# Redesigning a minibinder for a PadR protein, step by step

A tryptophan sits in a loop of our target, with a phenylalanine two places away on either side. Its broad ring offers both a greasy surface and a hydrogen bond donor. It belongs to a Pyrobaculum protein containing the N-terminal domain of the transcription regulator PadR.

The target sequence: MGPPPWAFISRRGLREVVLWLLSDRPMNGAEIIRAVEDFTWGFWRPSPGSVYPLLKQLEAEGLVSKRPDGRYELTESGRSAVKLIPWIRGPRLGAPRSIAEIIDELESWAMYITDVAITEPDRIAPYRERIRRIGELLSKI

The starting design, a helical minibinder of 76 residues: MDFYEELWERIDEITDEEFEFLKKLAFALAYELDDANMEIKNSKNPTPEMERRADMLQEMAFKTFVILNEVKRRRQ

Structure prediction before any mutation:
Amino acid sequence: MGPPPWAFISRRGLREVVLWLLSDRPMNGAEIIRAVEDFTWGFWRPSPGSVYPLLKQLEAEGLVSKRPDGRYELTESGRSAVKLIPWIRGPRLGAPRSIAEIIDELESWAMYITDVAITEPDRIAPYRERIRRIGELLSKI
Amino acid sequence: MDFYEELWERIDEITDEEFEFLKKLAFALAYELDDANMEIKNSKNPTPEMERRADMLQEMAFKTFVILNEVKRRRQ
């Protein structure tokens, strides 16, 4: 029985894993996505739409802070939360998308691509022209 | 003291046989969790029981992977 080929976890489940992983070392969103995949031995690969909003929420809660290099690290409160929340469960999502939700998801994917460009530039290189055109399109708003 | 708390307390004493069992358990839990999440995703009105099952499976899978990864780390 091998790991399944896809990743989906609840927001609370992802929260537990992310806090646990950040207790080991600081990471940006793209590094976290890879670390979750590695932690689950390939079973789950979370989407940027799950990871980046979670990081934003954890920062708002004072549990993580973003370093100048873009990596997140646990605050003192965050380290305490790792020991206290392993059993917390997340909500379920299923509502139709609003424009606000679409913008949130777009932002999350943009942050992921930016992080990948920093840590794995060869993966982005073939798409630089398409990315540039997307930027031009959005700048007309 | 529950099953995972006991394992954590004696983590340096986990045998190779126990480690192999835990690997099988982790993957079985992960597959059951995927099925539970798929059932919720495909339902218009997921029941509280469906949600509790998924939450329980996720918790067990997480704890099992924590144990597995810590044993692996300590053996390096």
């Amino acid at each position: 029985m091998g790991p399944p080929p896809w990743a989906f976890i609840s927001r609370r489940g992802l929260r537990e894993v992310v806090l646990w992983l950040l207790s080991d070392r600081p990471m940006n969103g793209a590094e976290i996505i890879r670390a979750v995949e590695d932690f689950t031995w390939g079973f789950w690969r979370p989407s940027p739409g799950s990871v980046y909003p979670l990081l934003k929420q954890l920062e708002a809660e004072g549990l993580v802070s973003k370093r100048p290099d873009g990596r997140y690290e646990l605050t003192e409160s965050g380290r305490s939360a790792v020991k206290l929340i392993p059993w917390i469960r997340g909500p379920r999502l299923g509502a139709p998308r609003s424009i606000a939700e679409i913008i949130d998801e777009l932002e999350s994917w943009a942050m992921y691509i930016t992080d990948v460009a920093i840590t794995e530039p060869d993966r982005i290189a073939p798409y630089r022209e398409r990315i540039r055109r997307i930027g031009e399109l959005l700048s007309k708003i | 003291m529950d099953f995972y708390e006991e394992l954590w307390e004696r983590i340096d004493e986990i045998t190779d046989e126990e480690f192999e069992f835990l690997k099988k358990l982790a993957f079985a839990l992960a597959y059951e969790l995927d099925d539970a999440n798929m059932e919720i995703k495909n339902s218009k009105n997921p029941t509280p029981e469906m949600e509790r099952r998924a939450d329980m499976l996720q918790e067990m899978a997480f704890k099992t992977f924590v144990i597995l990864n810590e044993v692996k780390r300590r053996r390096q």

Every structure and binding outcome here is a prediction, with no measurement behind it. Each step changes the best design so far, called the parent sequence, and is compared with it.

## Step 1: F62M

The starting design has no reliable placement on the target, so Phe62, in the binder's third helix, has no known partners. Is F62M likely to reinforce the interaction?

No, it is predicted to stay as it is. Trading the ring for a flexible chain leaves the placement unresolved.

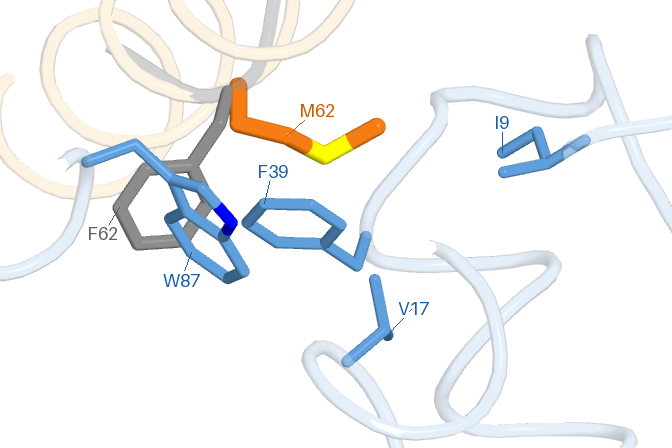
F62M near target Ile9, Val17, Phe39 and Trp87, with the old binder overlaid on the new pose (old side chain gray, new orange, target blue). Throughout, dashed lines are the polar contacts of just the one model drawn; some don't hold up in repeat predictions, and the text doesn't count them.

## Step 2: I40R

Binder Ile40, in the second helix, likewise has no assignable contacts. Is predicted binding up, down or flat after I40R?

Flat. A positive charge here brings no settled way of docking.

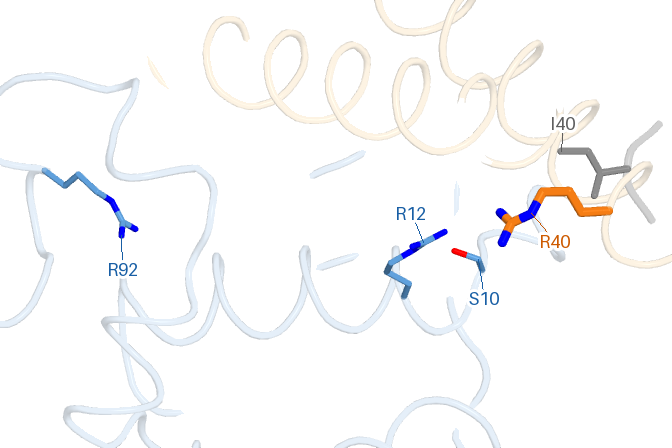
I40R with target Ser10, Arg12 and Arg92.

## Step 3: E59I

E59I replaces a third-helix glutamate, its partners unknown, with a branched hydrocarbon. Is this variant expected to bind more tightly than the parent sequence?

No, predicted binding is essentially unchanged. Ile59 does rest against target Trp87, but that apparently adds too little, and the change is dropped.

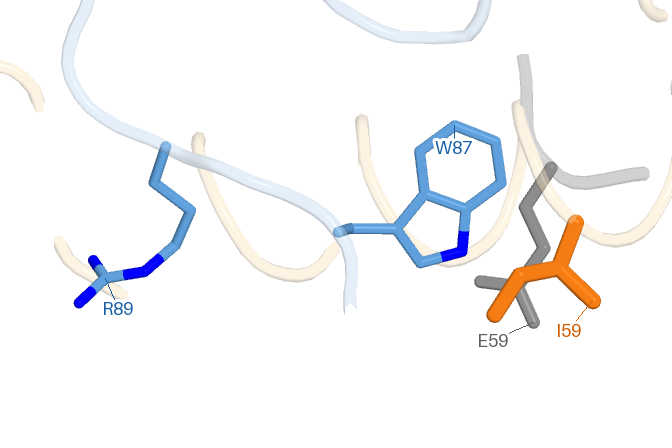
E59I with target Trp87 and Arg89.

## Step 4: K23W

Binder Lys23, in the second helix, has no established contacts. Is K23W likely to strengthen the interaction?

No, it is predicted to undermine it. The docking remains uncertain, so no contact explains the loss.

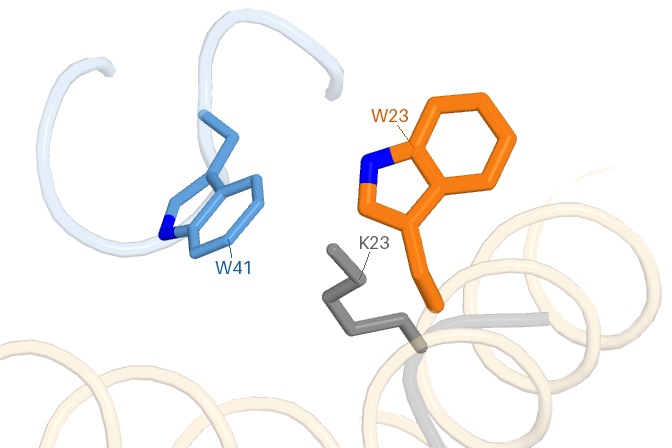
K23W with target Trp41.

## Step 5: F27A

F27A removes a second-helix ring whose partners are undefined. Does modelled binding go up, go down or stay flat?

It stays flat. Ala27 meets target Phe43, but a methyl group offers little surface to bury. The parent sequence keeps Phe27.

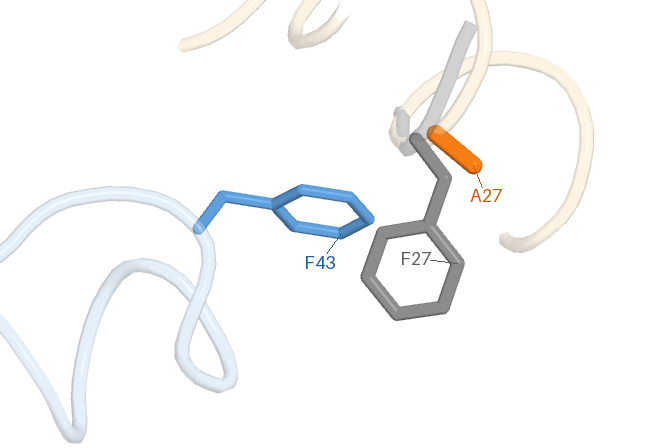
F27A with target Phe43, the old binder overlaid on the new pose.

## Step 6: L33Y

L33Y puts a larger, partly polar ring in place of a second-helix leucine with no clear contacts. Should the variant bind more tightly?

No, predicted binding is weaker. Without a trustworthy complex, the cause stays open.

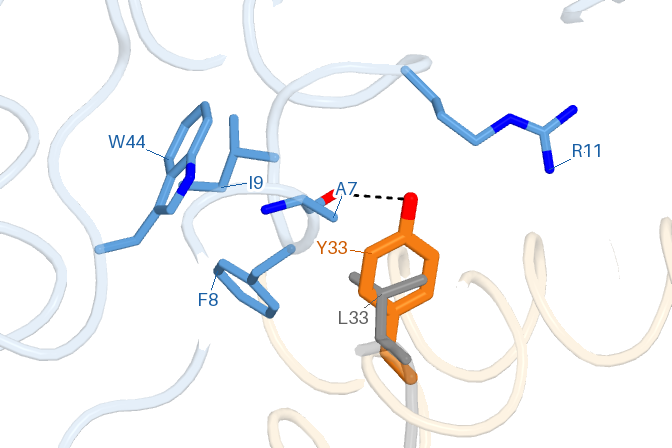
L33Y with target Ala7, Phe8, Ile9, Arg11 and Trp44.

## Step 7: F65A

Binder Phe65, in the third helix, has no defined partners either. Is cutting it back with F65A likely to reinforce the interaction?

No, the prediction is about the same, and the binder still finds no definite seat.

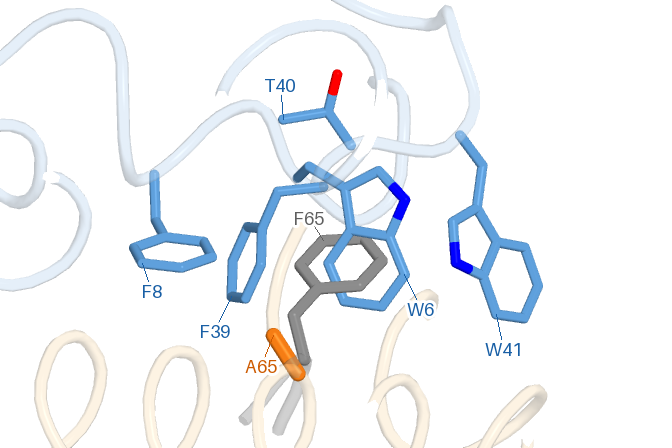
F65A with target Phe39, Thr40 and Trp41.

## Step 8: A30M and Q58F

A30M lengthens a second-helix alanine, while Q58F makes a polar third-helix position aromatic. Neither old residue has reliable contacts. Up, down or flat?

Far up, in the prediction, and the binder now docks convincingly. Met30 lies against target Phe43, and Phe58 against target Ile9, Gly13 and Val17. Glycine has no side chain, so it plausibly leaves a hollow where a ring can settle between greasy neighbors. The changes arrive together and neither can claim the gain alone. Both enter the parent sequence.

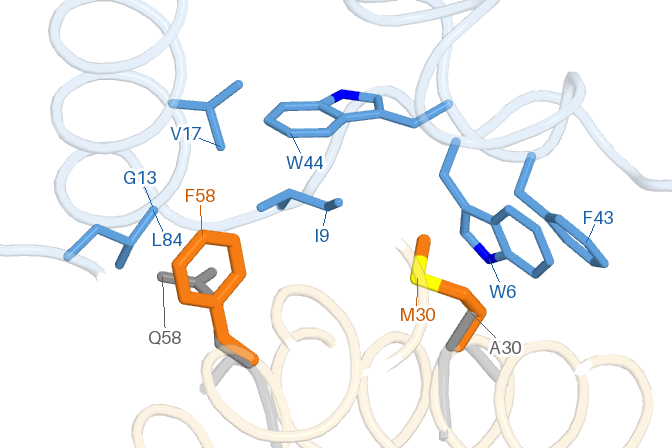
A30M and Q58F with target Ile9, Gly13, Val17 and Phe43, the old binder overlaid on the new pose.

## Step 9: W8M

Binder Trp8, in the first helix, now leans on target Trp87 and Ile88. Is the W8M variant expected to bind more tightly?

No, modelled binding weakens. Met8 holds no lasting contact. Binder Glu5 also loses target Trp87, and binder Phe62 and Val66 lose target Ile85, suggesting that the large ring supports this whole edge of the interface.

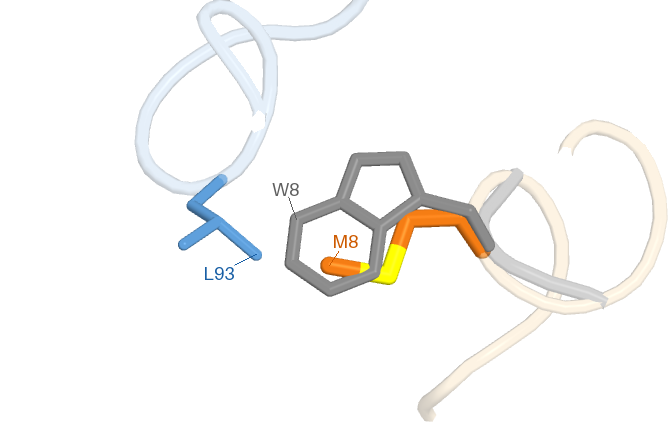
W8M with target Leu93, the old binder overlaid on the new pose.

## Step 10: N37L

Binder Asn37, in the second helix, hydrogen bonds to the backbone of target Phe8. Is N37L likely to reinforce the interaction?

No, it is predicted to weaken it. Leu37 only grazes target Trp87, the binder shifts, and its Tyr4, Glu5 and Trp8 all leave that tryptophan. Leucine is about asparagine's size, but its side chain cannot hydrogen bond, which may explain the slip.

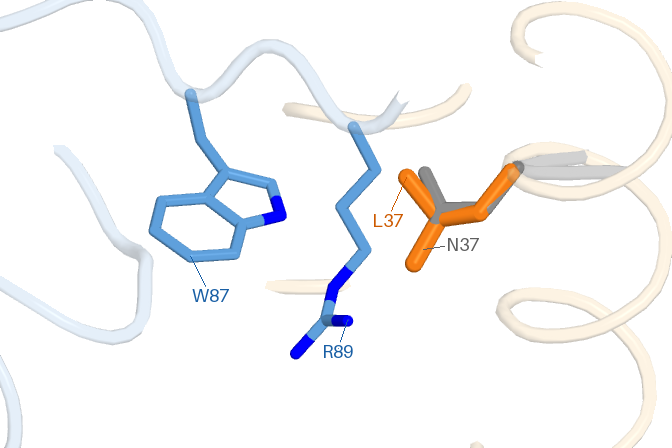
N37L with target Trp87 and Arg89, the old binder overlaid on the new pose.

## Step 11: N42R

Binder Asn42, in the second helix, makes no persistent contact with the target. Is computed binding up, down or flat after N42R?

Flat, and Arg42 is equally unengaged. Elsewhere, target Arg12 gains a salt bridge with binder Glu51 and contact with binder Phe58, while binder Tyr31 leaves target Pro4 and binder Asn37 loses its backbone bond. These may cancel out, and the change is not kept.

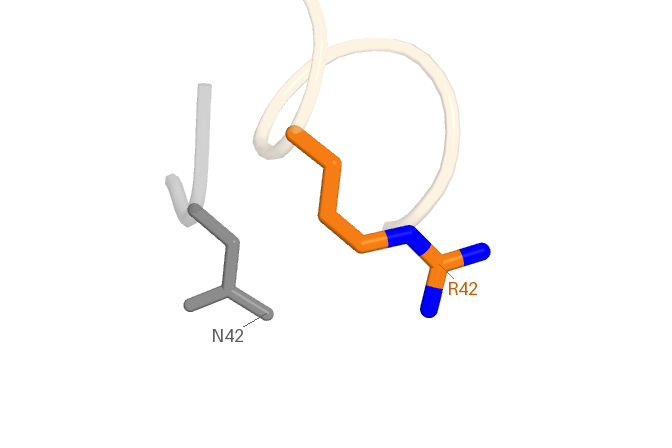
N42R, with no target residue near enough to draw.

## Step 12: E5F

Binder Glu5, in the first helix, sits against target Trp87. Does E5F, which offers that ring an aromatic partner, give tighter predicted binding?

No, weaker. Phe5 still touches the tryptophan, but the binder moves. Its Met30 gains target Phe8, while its Val66 and Asn69 lose target Ile85 and Phe39, respectively. Fitting the extra ring seems to cost contacts along the third helix.

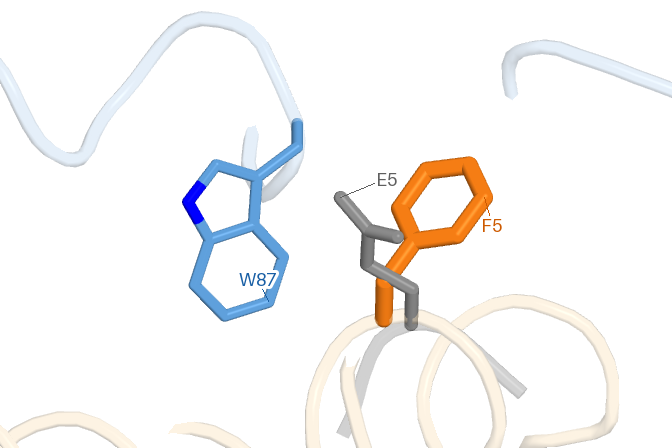
E5F with target Trp87.

## Step 13: D34A and N37L

In the binder's second helix, Asp34 brushes target Trp6 and Asn37 bonds to the backbone of target Phe8. Are D34A and N37L together likely to strengthen the interaction?

No, they are predicted to undermine it. In a shifted complex, Ala34 meets target Pro5, Leu37 meets target Phe8 and Ile9, and binder Met38 also reaches Phe8. Binder Tyr31 loses target Pro4. The added greasy contact apparently cannot replace the polar arrangement. Since N37L also fares worse alone, D34A cannot be judged separately.

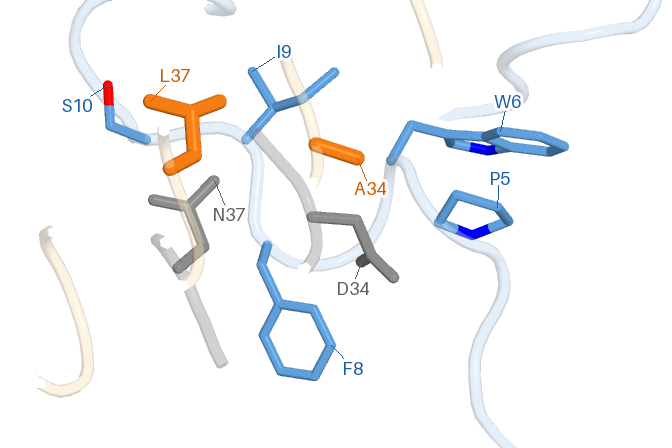
D34A and N37L with target Pro5, Trp6, Phe8 and Ile9.

## Step 14: L33K and F58S

Binder Leu33 touches target Ile9, which binder Phe58 covers along with target Gly13 and Val17. Up, down or flat after L33K and F58S?

Far down, in the prediction, and the binder no longer has a dependable placement. A charge and a small hydroxyl probably suit this nonpolar patch poorly, though their effects cannot be separated.

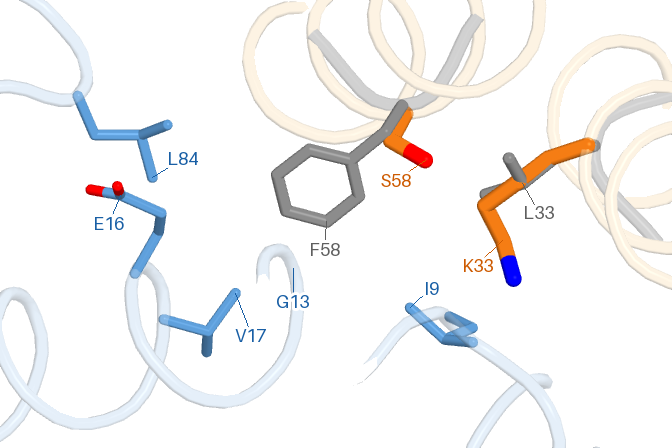
L33K and F58S with target Ile9, Gly13 and Val17, the variant overlaid on the earlier pose.

## Step 15: F65L

Binder Phe65 now presses against target Phe39, Thr40 and Trp41. Is the F65L variant expected to bind more tightly than the parent sequence?

Yes, it is predicted to bind more tightly, and F65L is carried forward. Leu65 keeps target Phe39 and Thr40 but gives up Trp41. Binder Met30, Asp34 and Phe58 gain target Thr40, Ala7 and Glu16, respectively. A smaller hydrophobic side chain may let the surfaces settle together. Alanine made no difference here in step 7, but that binder had no defined interface to adjust.

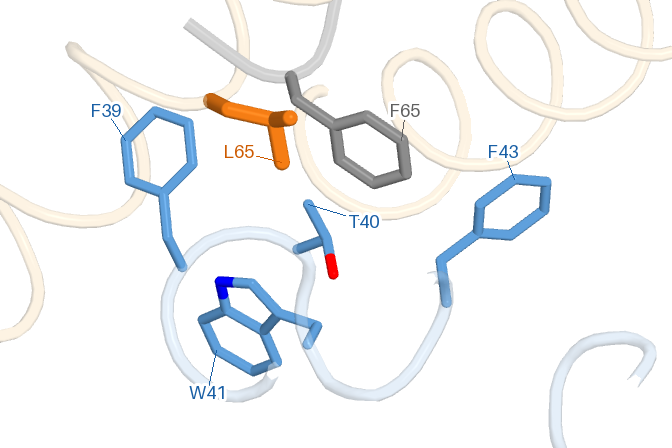
F65L with target Phe39, Thr40, Trp41 and Phe43.

## Step 16: F19G and F27H

In the binder's second helix, Phe19 touches target Trp41, and Phe27 touches target Trp41 and Phe43. Are F19G and F27H likely to reinforce the interaction?

No, the modelled interaction suffers. Gly19 has no stable contact, and His27 keeps only Phe43. The binder shifts, its Met30 losing target Thr40 and its Lys72 losing target Trp41. Uncovering that tryptophan is a plausible cause, and glycine may also loosen the helix, but neither change is tested alone.

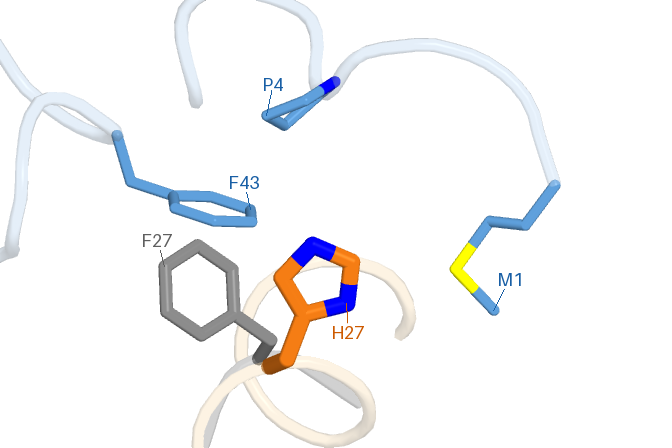
F27H with target Met1, Pro4 and Phe43, the old binder overlaid on the new pose.

## Step 17: F58I

Binder Phe58 spans target Ile9, Gly13, Glu16 and Val17. F58I keeps the position hydrophobic with a different shape. Is predicted binding up, down or flat?

Sharply down. Ile58 contacts target Arg12 instead, the binder moves, and its Asp34 loses a hydrogen bond to the backbone of target Phe8. Greasiness alone seems insufficient: a short, branched side chain probably cannot fill the space as the flat ring does.

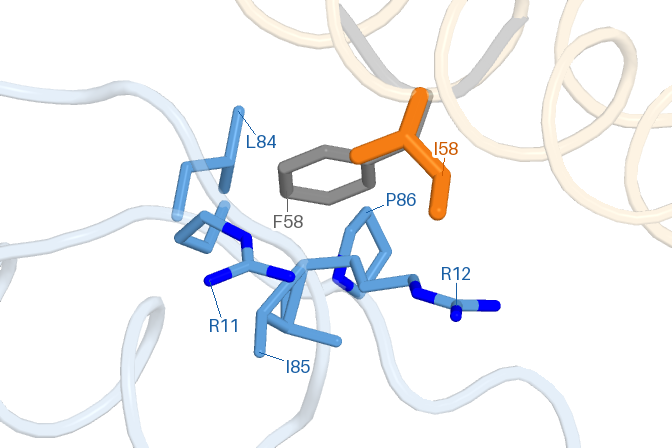
F58I with target Arg11, Arg12, Leu84 and Ile85, the old binder overlaid on the new pose.

## Step 18: D34S

Binder Asp34 lies against target Trp6 and Ala7 and bonds to the backbone of target Phe8. Should the D34S variant bind more tightly?

Yes, computed binding is tighter, and the change is kept. Ser34 only skims target Ala7, Phe8 and Phe43, while binder Glu59 gains target Leu84. The local contacts do not explain the gain, though serine may avoid the cost of burying a charge beside a largely nonpolar loop.

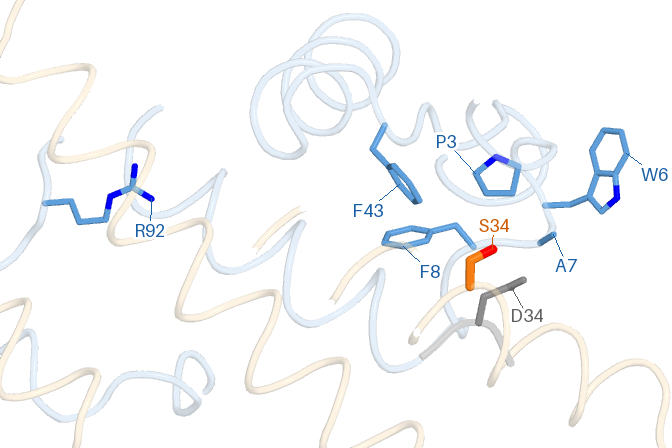
D34S with target Trp6, Ala7, Phe8 and Phe43.

## The design with A30M, D34S, Q58F and F65L

The best design overall carries these four changes. Its interface is confidently modelled, and it is predicted to bind far better than the start.

Its sequence: MDFYEELWERIDEITDEEFEFLKKLAFALMYELSDANMEIKNSKNPTPEMERRADMLFEMAFKTLVILNEVKRRRQ

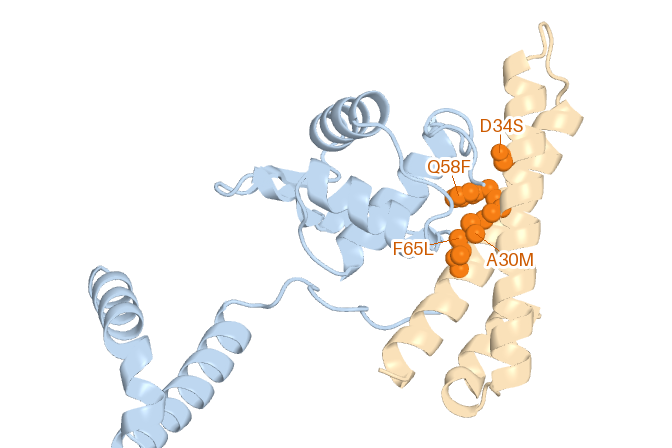
The final complex, with the target pale blue, the binder pale orange and the side chains changed from the start as orange spheres.

## What this target wants from a binder

The predictions favor a broad hydrophobic face with phenylalanine at binder position 58, lying over target Gly13 beside Ile9 and Val17. Further along that helix, binder Phe62 and Val66 cover target Trp20, Phe39 and Ile85. At position 65, leucine is favored over phenylalanine.

They also favor keeping the target's loop aromatics covered. Binder Phe19 and Phe27 help enclose target Trp41, binder Phe27, Met30 and Tyr31 meet target Phe43, and binder Tyr4, Glu5 and Trp8 meet target Trp87.

Polar residues have particular places. Binder Asn37 and Asn69 bond to the target backbone at Phe8 and Phe39, binder Asp55 forms a salt bridge with target Arg12, and small, neutral serine is preferred to aspartate at binder position 34. Some of these roles, including those of Asp55, Val66 and Asn69, rest on the modelled structure alone.

The predictions argue against removing the rings at binder positions 8 and 58, putting leucine at 37 or phenylalanine at 5, and stripping the hydrophobic pairs at 19 and 27 or at 33 and 58. Even on this greasy surface, they favor a hydrophobic side chain only where its shape fits.